# Mutants of a nanobody modelled on the strands and helix of IscA

The surface covered by this nanobody was made up of several β-strands, a stretch of helix and their adjoining loops, where hydrophobic side chains lay alongside histidines and acidic residues. It belonged to the Fe-S cluster assembly iron-binding protein IscA from Actinomadura. All structures and effects on binding described here were computed by a prediction model, and none was measured at the bench.

Target sequence: MLILTGAAAAAIRNLSSQSGLARDGGMRIAPGHDDPSLLTMAVTDRPASTDEVMEIDGTRLFLEPTTTAALRGKVLDARIGEHGHVVFVINAPSR

Starting nanobody sequence: QVQLVESGGGMVQPGGSLRLSCAASGFTFLLYEMSWVRRAPGKGPEWVSSIYGGGGMILYADSVKGRFTISRDNAKNTLYLQMNSLKPEDTALYYCAKQNLLQDDGYIDWGQGTQVTVSS

Folding the sequences together gives this model.
Amino acid sequence: MLILTGAAAAAIRNLSSQSGLARDGGMRIAPGHDDPSLLTMAVTDRPASTDEVMEIDGTRLFLEPTTTAALRGKVLDARIGEHGHVVFVINAPSR
Amino acid sequence: QVQLVESGGGMVQPGGSLRLSCAASGFTFLLYEMSWVRRAPGKGPEWVSSIYGGGGMILYADSVKGRFTISRDNAKNTLYLQMNSLKPEDTALYYCAKQNLLQDDGYIDWGQGTQVTVSS
Repeated sequence: MLILTGAAAAAIRNLSSQSGLARDGGMRIAPGHDDPSLLTMAVTDRPASTDEVMEIDGTRLFLEPTTTAALRGKVLDARIGEHGHVVFVINAPSR
Repeated sequence: QVQLVESGGGMVQPGGSLRLSCAASGFTFLLYEMSWVRRAPGKGPEWVSSIYGGGGMILYADSVKGRFTISRDNAKNTLYLQMNSLKPEDTALYYCAKQNLLQDDGYIDWGQGTQVTVSS
């Protein structure tokens, strides 16, 4: 199961609300279509029919099925990137 | 199929202005943070500006602040870059890109670019 930090949960809530999404909206993590070894993350208005849906601390995160397996035990965090973007980072679990 | 088609480039004198457009199709445009990225001759990509899907957060590289204005029209699925007070250093191929939230300077999809040339 993917674990979200408080920063990641807050960032997902903020970005989802700024997009004016319906109540079913959230963030989606999926393999890139050009390079499936890279993960992508973006706002979306609903999960794909096969996505795993996570509701954590009032946020919604959608995981493409192969992504769910790859992220098991990982930690999703968020920070402000070099250009002022909110950037999400996937880390190994702490020991 | 995701498509991003840039237009509006051209040749201008220093101090001139251009307005770039990016027509988007094949995805729900209003949901995505979009970026302008430029590639000067012989150089790697340089981030220029970004705008969130709702238009609420706008970011600029320091080199273009006060001169460039990013905007979007979500009803027309179009991203814009108004470029004023152009300098020779702004000469580059300008790309429209979908921002990946998992990477600093990561992009999910790109257009083919539109050339901007600023020369005296």

Residues are numbered sequentially along each chain, without an antibody numbering scheme. Every mutation was in the nanobody. Each mutant was made from and compared with the reference, the best design up to that point, beginning with the starting sequence.

1. The mutant carrying L30R and M57Q came out ahead in the prediction and became the reference. In CDR1, Leu30 had only grazed target Ser19, whereas Arg30 formed a salt bridge with target Asp45. In CDR2, residue 57 traded a faint contact with target Gln18 for one with target Gly84. The charge pair seemed the likelier source of the gain, although neither mutation was tried alone.

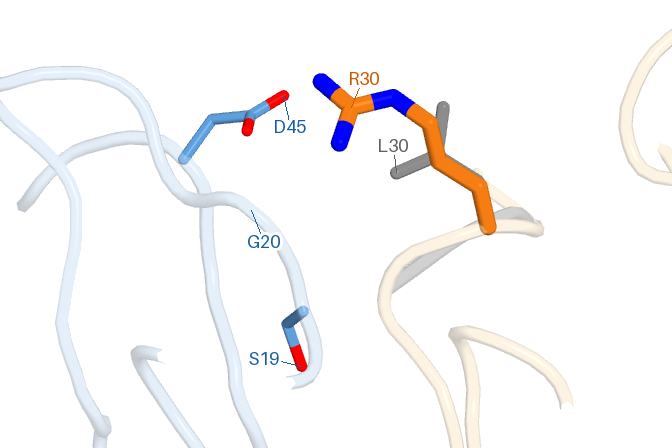
L30R beside target Ser19, Gly20 and Asp45, with the old side chain in gray, the new one in orange and target residues in blue. Each close-up shows one of several predicted models, with close polar atoms joined by dashes; only those that persist from model to model count as bonds in the text.

2. R30Y, E33G and D104N together were far inferior by the score and were discarded. In the reference, Arg30 had paired with target Asp45, and Glu33 had hydrogen-bonded to target His85. Asp104 of CDR3 had rested against target Gly81, Glu82, His83 and Val87, bonding to the backbone of Glu82 and His83. The mutant could not be placed reliably on the target, so the cost of each change remained unknown.

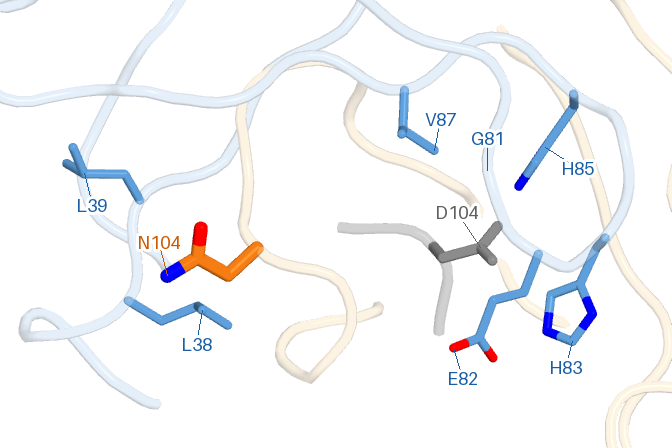
D104N laid onto the reference pose, near target Gly81, Glu82, His83 and Val87.

3. Combining L59F, L102H and D104P was predicted to be severely damaging, and the reference stood. Nanobody Leu59 had lain against target Gly84 and His85, and nanobody Leu102 among target Leu39, Thr40, Met41, Phe88 and Ile90. No dependable complex emerged. Histidine may have been too polar for that largely hydrophobic patch, while proline would have removed the side-chain hydrogen bonding at position 104 and constrained CDR3.

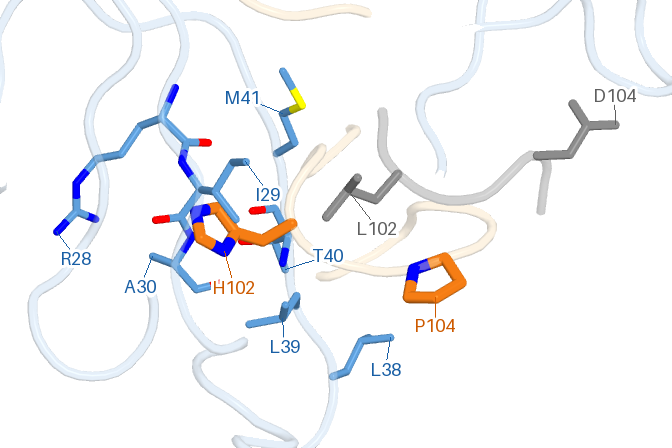
L102H and D104P superimposed on the reference pose, with target Ile29, Leu39, Thr40 and Met41.

4. L101E alone fell far behind in the prediction and was not kept. Leu101 of CDR3 had contacted target Met27, Met41, Ala42 and Phe88, while its backbone hydrogen-bonded to the backbones of Met41 and Phe88. The mutant's position on the target was uncertain, but the probable penalty was that of burying a carboxylate among nonpolar groups, which could not compensate for the water it would lose.

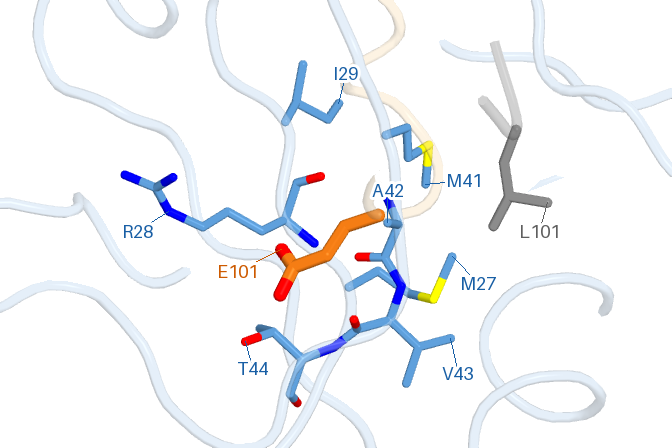
L101E laid onto the reference pose, near target Met27, Met41 and Ala42.

5. L102F with D104R proved greatly inferior by the score and was set aside. The mutations enlarged the side chain facing target Met41 and Phe88 and reversed the charge of the residue bonded to the backbone of target Glu82 and His83. Arginine might have seemed a good partner for the acidic Glu82, but no trustworthy structure was obtained, and this pair alone could not show which mutation was responsible.

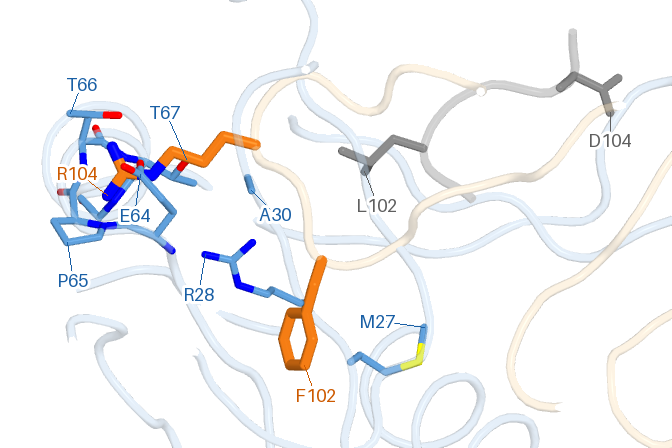
L102F and D104R overlaid on the reference pose, with target Met27, Arg28, Ala30 and the stretch from Glu64 to Thr68.

6. The D104N and I108L mutant came out behind in the prediction, leaving the reference unchanged. Nanobody Leu108 met target Thr40 as isoleucine had. Asn104, however, lost the aspartate's hold on the target segment from Gly81 to His83 and merely brushed target Arg79. This suggested that the aspartate's contacts outweighed any repulsion from nearby target Glu82, though I108L may also have contributed.

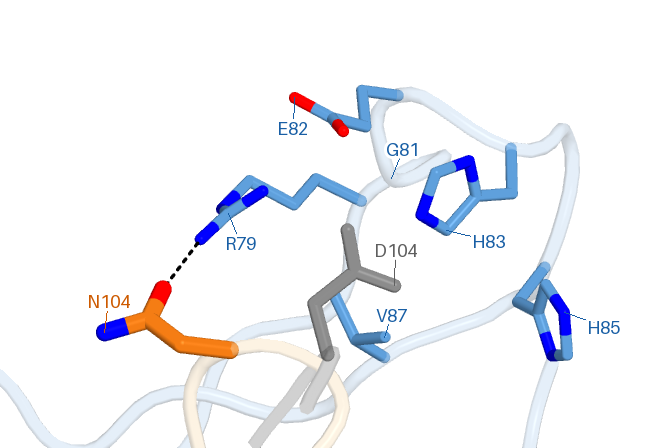
D104N with target Arg79, Gly81, Glu82 and His83.

7. E33L together with L101V was predicted to be advantageous, and both were carried forward. Nanobody Leu33 lay against target His85, to which glutamate had hydrogen-bonded. The smaller Val101 no longer reached target Met27 or Ala42 but kept its packing and backbone bonds with target Met41 and Phe88. Elsewhere, nanobody Leu31 gained contact with target Ser19, including a hydrogen bond from its own backbone. A nonpolar neighbor may have suited the histidine ring, but the gain belonged to the pair.

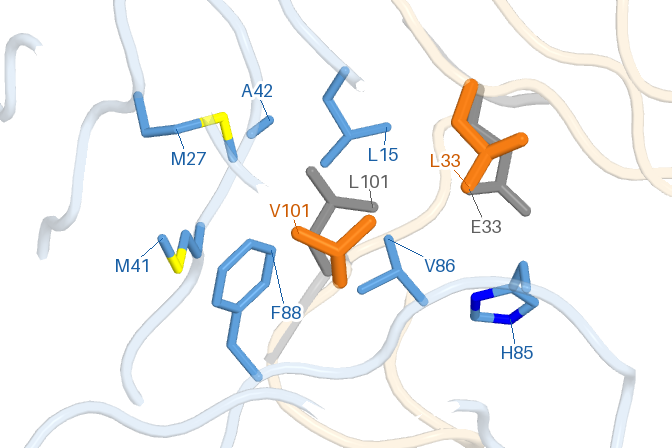
L101V and E33L among target Met27, Met41, His85 and Phe88.

8. Q57T, V101L and Q103Y gave a mutant that was superior by the score and took over as the reference. Nanobody Thr57 hydrogen-bonded to Gln18 of the target helix, which glutamine had scarcely reached. The restored Leu101 touched target Leu15 and Phe88 and retained its backbone bonds. Residue 103, previously in marginal contact with target Val87 and Phe88, now bonded backbone to backbone with Phe88. Any of these could have helped, although the last bond did not involve the tyrosine ring.

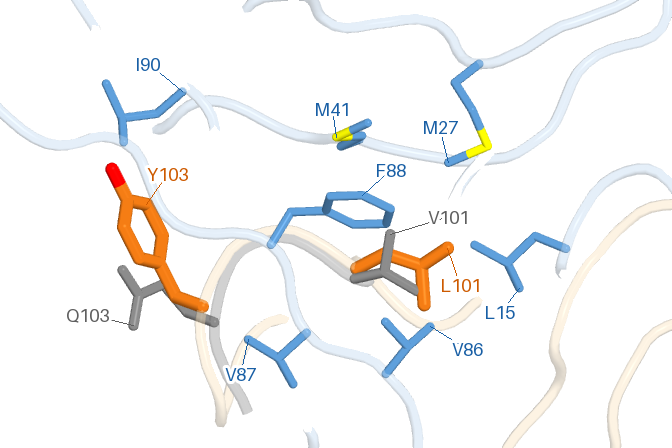
V101L and Q103Y with target Leu15, Met41, Val87 and Phe88.

9. L31F plus Y103I was predicted to be damaging and was dropped. Nanobody Phe31 reproduced the leucine's contacts with target Ser19, Leu21, Val43, Thr44 and Asp45, so the larger ring found no new partner. Ile103 lost the backbone bond to target Phe88 and only skimmed target Val87. Neighboring CDR3 residues gained some packing, and it was unclear whether the lost bond or the added bulk mattered more.

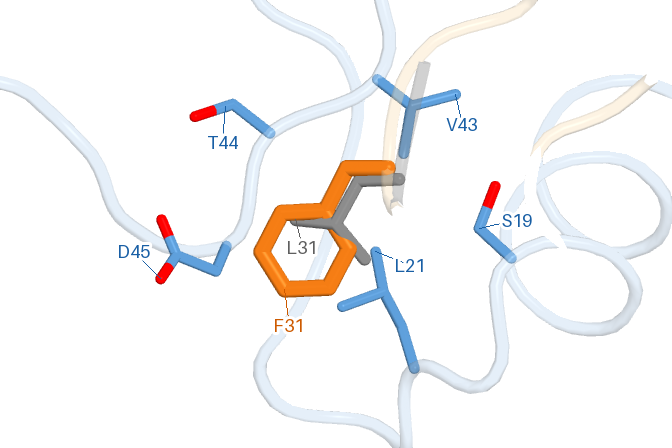
L31F beside target Ser19, Leu21, Val43, Thr44 and Asp45.

10. With N100S, the design was inferior by the score, so asparagine stayed. Asn100 of CDR3 had rested on target Thr40 and hydrogen-bonded to the backbone of target Leu39 and Met41. Serine kept the Thr40 and Met41 interactions but not the bond to Leu39. Nanobody Tyr52, Gly54 and Leu101 also lost contacts with the target helix. The amide apparently bridged the strand in a way that a short hydroxyl side chain could not.

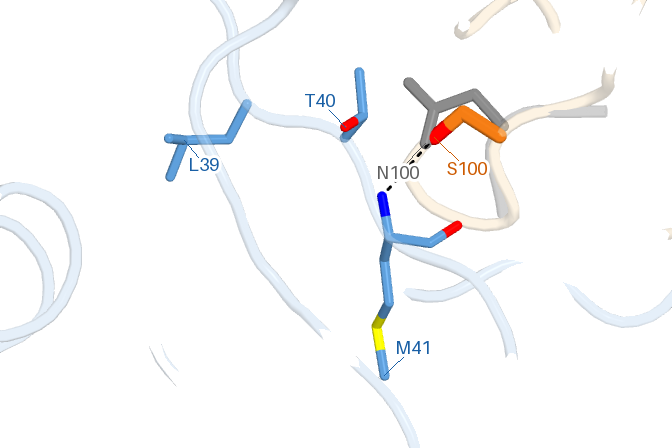
N100S against target Leu39, Thr40 and Met41.

11. N100D, at the same position, came out far behind in the prediction and was rejected. Aspartate likewise kept target Thr40 and Met41 but lost the bond to target Leu39, and nanobody Leu101 parted from target Leu15. Aspartate has nearly the shape of asparagine, but its side chain cannot donate a hydrogen bond. The contacts did not explain why it fared worse than serine, though shielding a charge from water was a plausible extra cost.

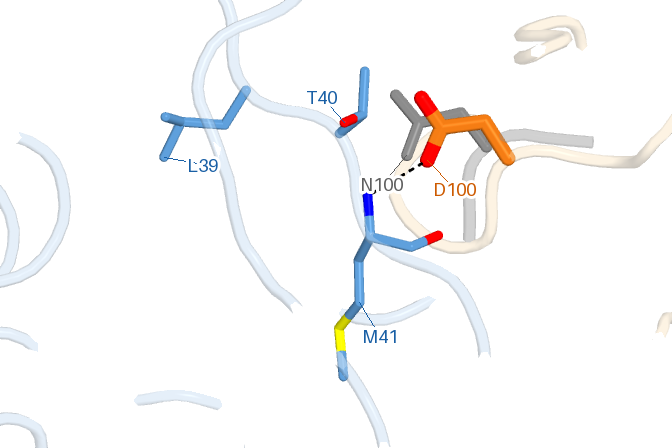
N100D against target Leu39, Thr40 and Met41.

12. Y52F and G106N were jointly predicted to be highly damaging, and neither was retained. Tyr52 of CDR2 had nestled against target Leu15, Gln18 and His85 and hydrogen-bonded to the backbone of target Val86. Nanobody Gly106 had made no consistent contact. With no reliable model of the complex, the loss of the tyrosine hydroxyl and the loss of glycine's flexibility in CDR3 both remained possible causes.

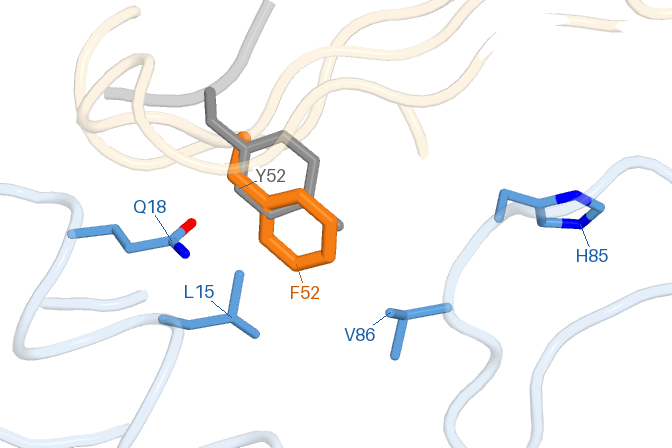
Y52F with target Leu15, Gln18, His85 and Val86.

13. Pairing Y52F with Y103E left the mutant far inferior by the score, and the reference held. Again no binding geometry could be trusted. Glutamate put a charge at the position whose backbone had bonded to target Phe88, next to the nanobody's own Asp104 and Asp105. Two large losses sharing Y52F pointed to the hydroxyl's bond with target Val86, without isolating it.

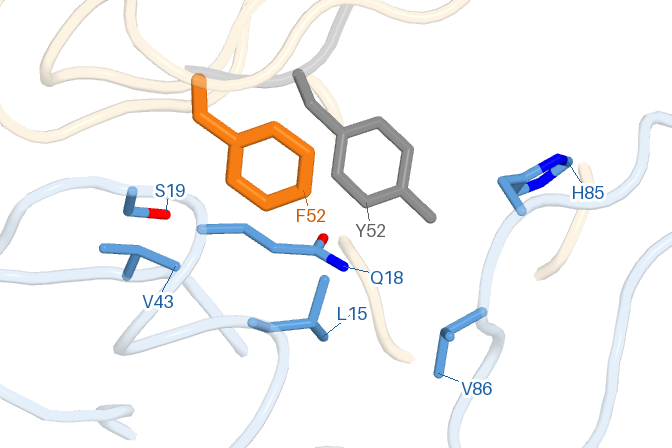
Y52F amid target Leu15, Gln18, Ser19, Val43, His85 and Val86.

14. T28R was predicted to be tolerated, finishing about level with the reference, and was not adopted. Thr28 of CDR1 had hydrogen-bonded to target Asp45. Arginine formed a salt bridge with the same residue but also approached target Arg46, and nanobody Leu101 gained a contact with target Met27. Attraction and repulsion may have roughly cancelled.

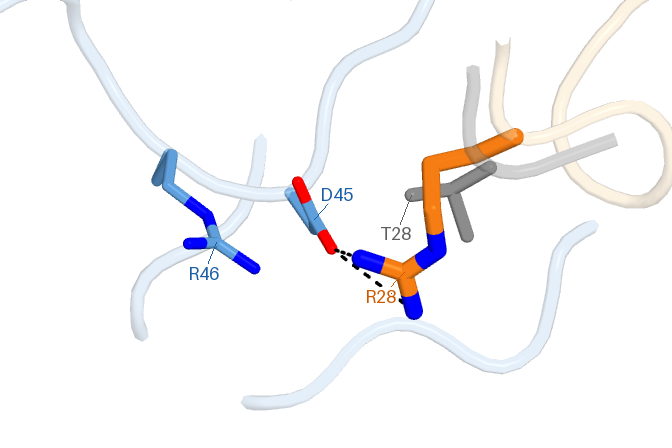
T28R near target Asp45 and Arg46.

15. The mutant bearing G54S and L101N ended far behind in the prediction and was discarded. Nanobody Ser54 kept the glycine's backbone bond with target Gln18 and added further contact there. The nanobody shifted, however: Asn101 bonded to the backbone of target Leu39 and Met41, while Leu102 took over the backbone pairing with target Met41 and Phe88. Nanobody Tyr32, Gln99 and Asn100 lost contacts. CDR3 seemed to have slipped by one residue, perhaps because asparagine suited the site by target Leu15 and Phe88 poorly.

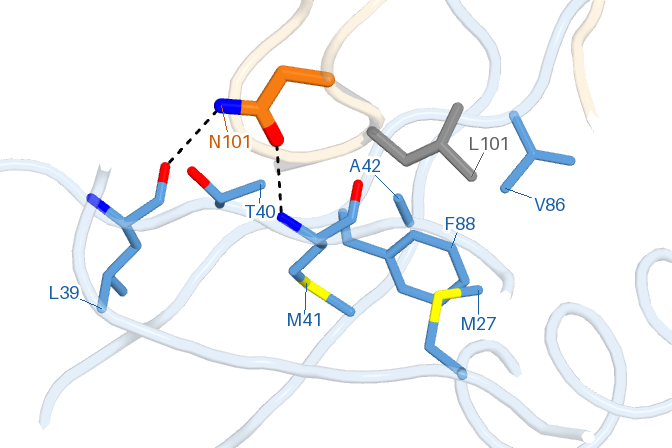
L101N with target Leu39, Thr40, Met41 and Phe88.

16. L102F on its own came out ahead in the prediction and became the reference. Nanobody Phe102 kept the leucine's contacts with target Leu39, Met41, Phe88 and Ile90, gave up Val89 and added Ile29 and Thr40. Nearby, nanobody Leu101, Asp104 and Asp105 gained contacts with target Met41, His85 and His83, respectively. The ring probably filled the hydrophobic patch more completely. In hindsight this implicated D104R in mutant 5, although that mutant had a different background.

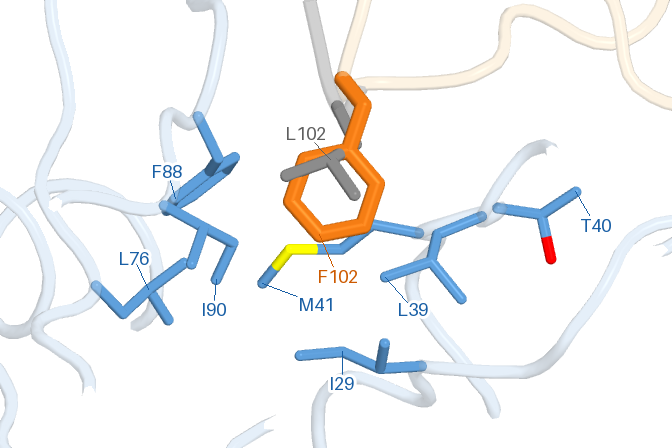
L102F among target Ile29, Leu39, Met41, Phe88 and Ile90.

17. F102Y with Y103W was predicted to be strongly damaging and was not kept. Nanobody Phe102 had sat among mostly nonpolar target residues, while Tyr103 by then had only glancing contacts with target Leu38, Leu39, His85 and Val87. The mutant yielded no convincing complex. A hydroxyl forced into the hydrophobic patch was a reasonable explanation, but the bulk of tryptophan could not be excluded.

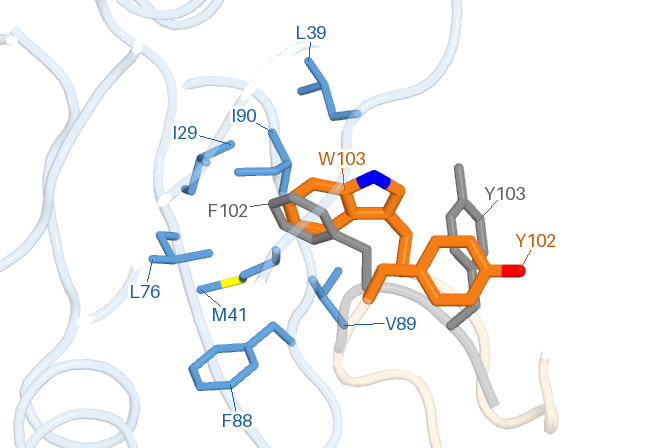
F102Y and Y103W laid onto the reference pose, near target Ile29, Leu39, Met41, Phe88 and Ile90.

18. Y103R was about equal by the score, and the reference kept its tyrosine. Arginine made light contact with target Leu38, His85 and Val87, much as tyrosine had. That such different residues fared alike suggested that this side chain contributed little directly to the interface.

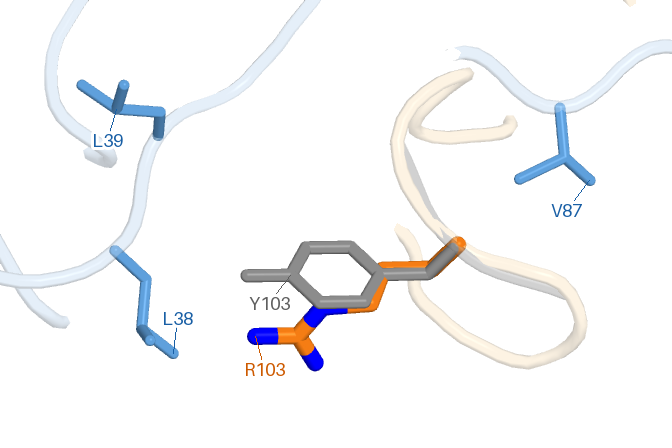
Y103R beside target Leu38, Leu39 and Val87.

Mutant 16 was the best design of the series, far superior to the start by the score and with a confidently predicted interface. It differed from the start by L30R, E33L, M57T, L102F and Q103Y.

Final nanobody sequence: QVQLVESGGGMVQPGGSLRLSCAASGFTFRLYLMSWVRRAPGKGPEWVSSIYGGGGTILYADSVKGRFTISRDNAKNTLYLQMNSLKPEDTALYYCAKQNLFYDDGYIDWGQGTQVTVSS

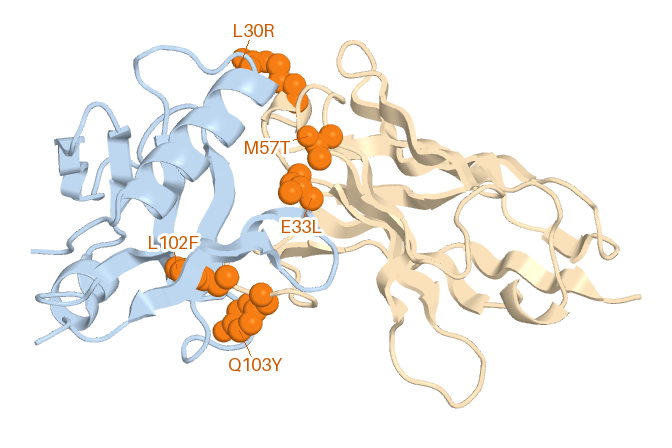
The whole final complex, with the target in pale blue, the nanobody in pale orange and the side chains that differ from the start as orange spheres.

The predictions favored a binder whose CDR3 both paired with the backbone of the target strands and covered their hydrophobic side chains. This called for asparagine at binder position 100 to bridge target Leu39 and Met41, and an aliphatic residue, leucine or valine, at 101 against target Met41 and Phe88. At 102, phenylalanine was preferred for the patch around target Ile29 and Ile90. Aspartate was favored at 104, where it finally formed a salt bridge with target Arg79. Every mutant that replaced it fell behind, although each carried other mutations too.

Around this core, and on the less direct evidence of combined mutations, the predictions favored binder Tyr52 bonded to the backbone of target Val86, Thr57 bonded to target Gln18, and Leu33 against target His85. Binder Arg30 was also retained, though it ended up bonded to the backbone of target Ser19 instead of paired with Asp45. Binder positions 28 and 103 accepted arginine without benefit. The clearest things to avoid were acidic side chains at 100 or 101 and, less severely, serine at 100. Polar groups at 101 or 102 and removal of the Tyr52 hydroxyl were probably disfavored as well.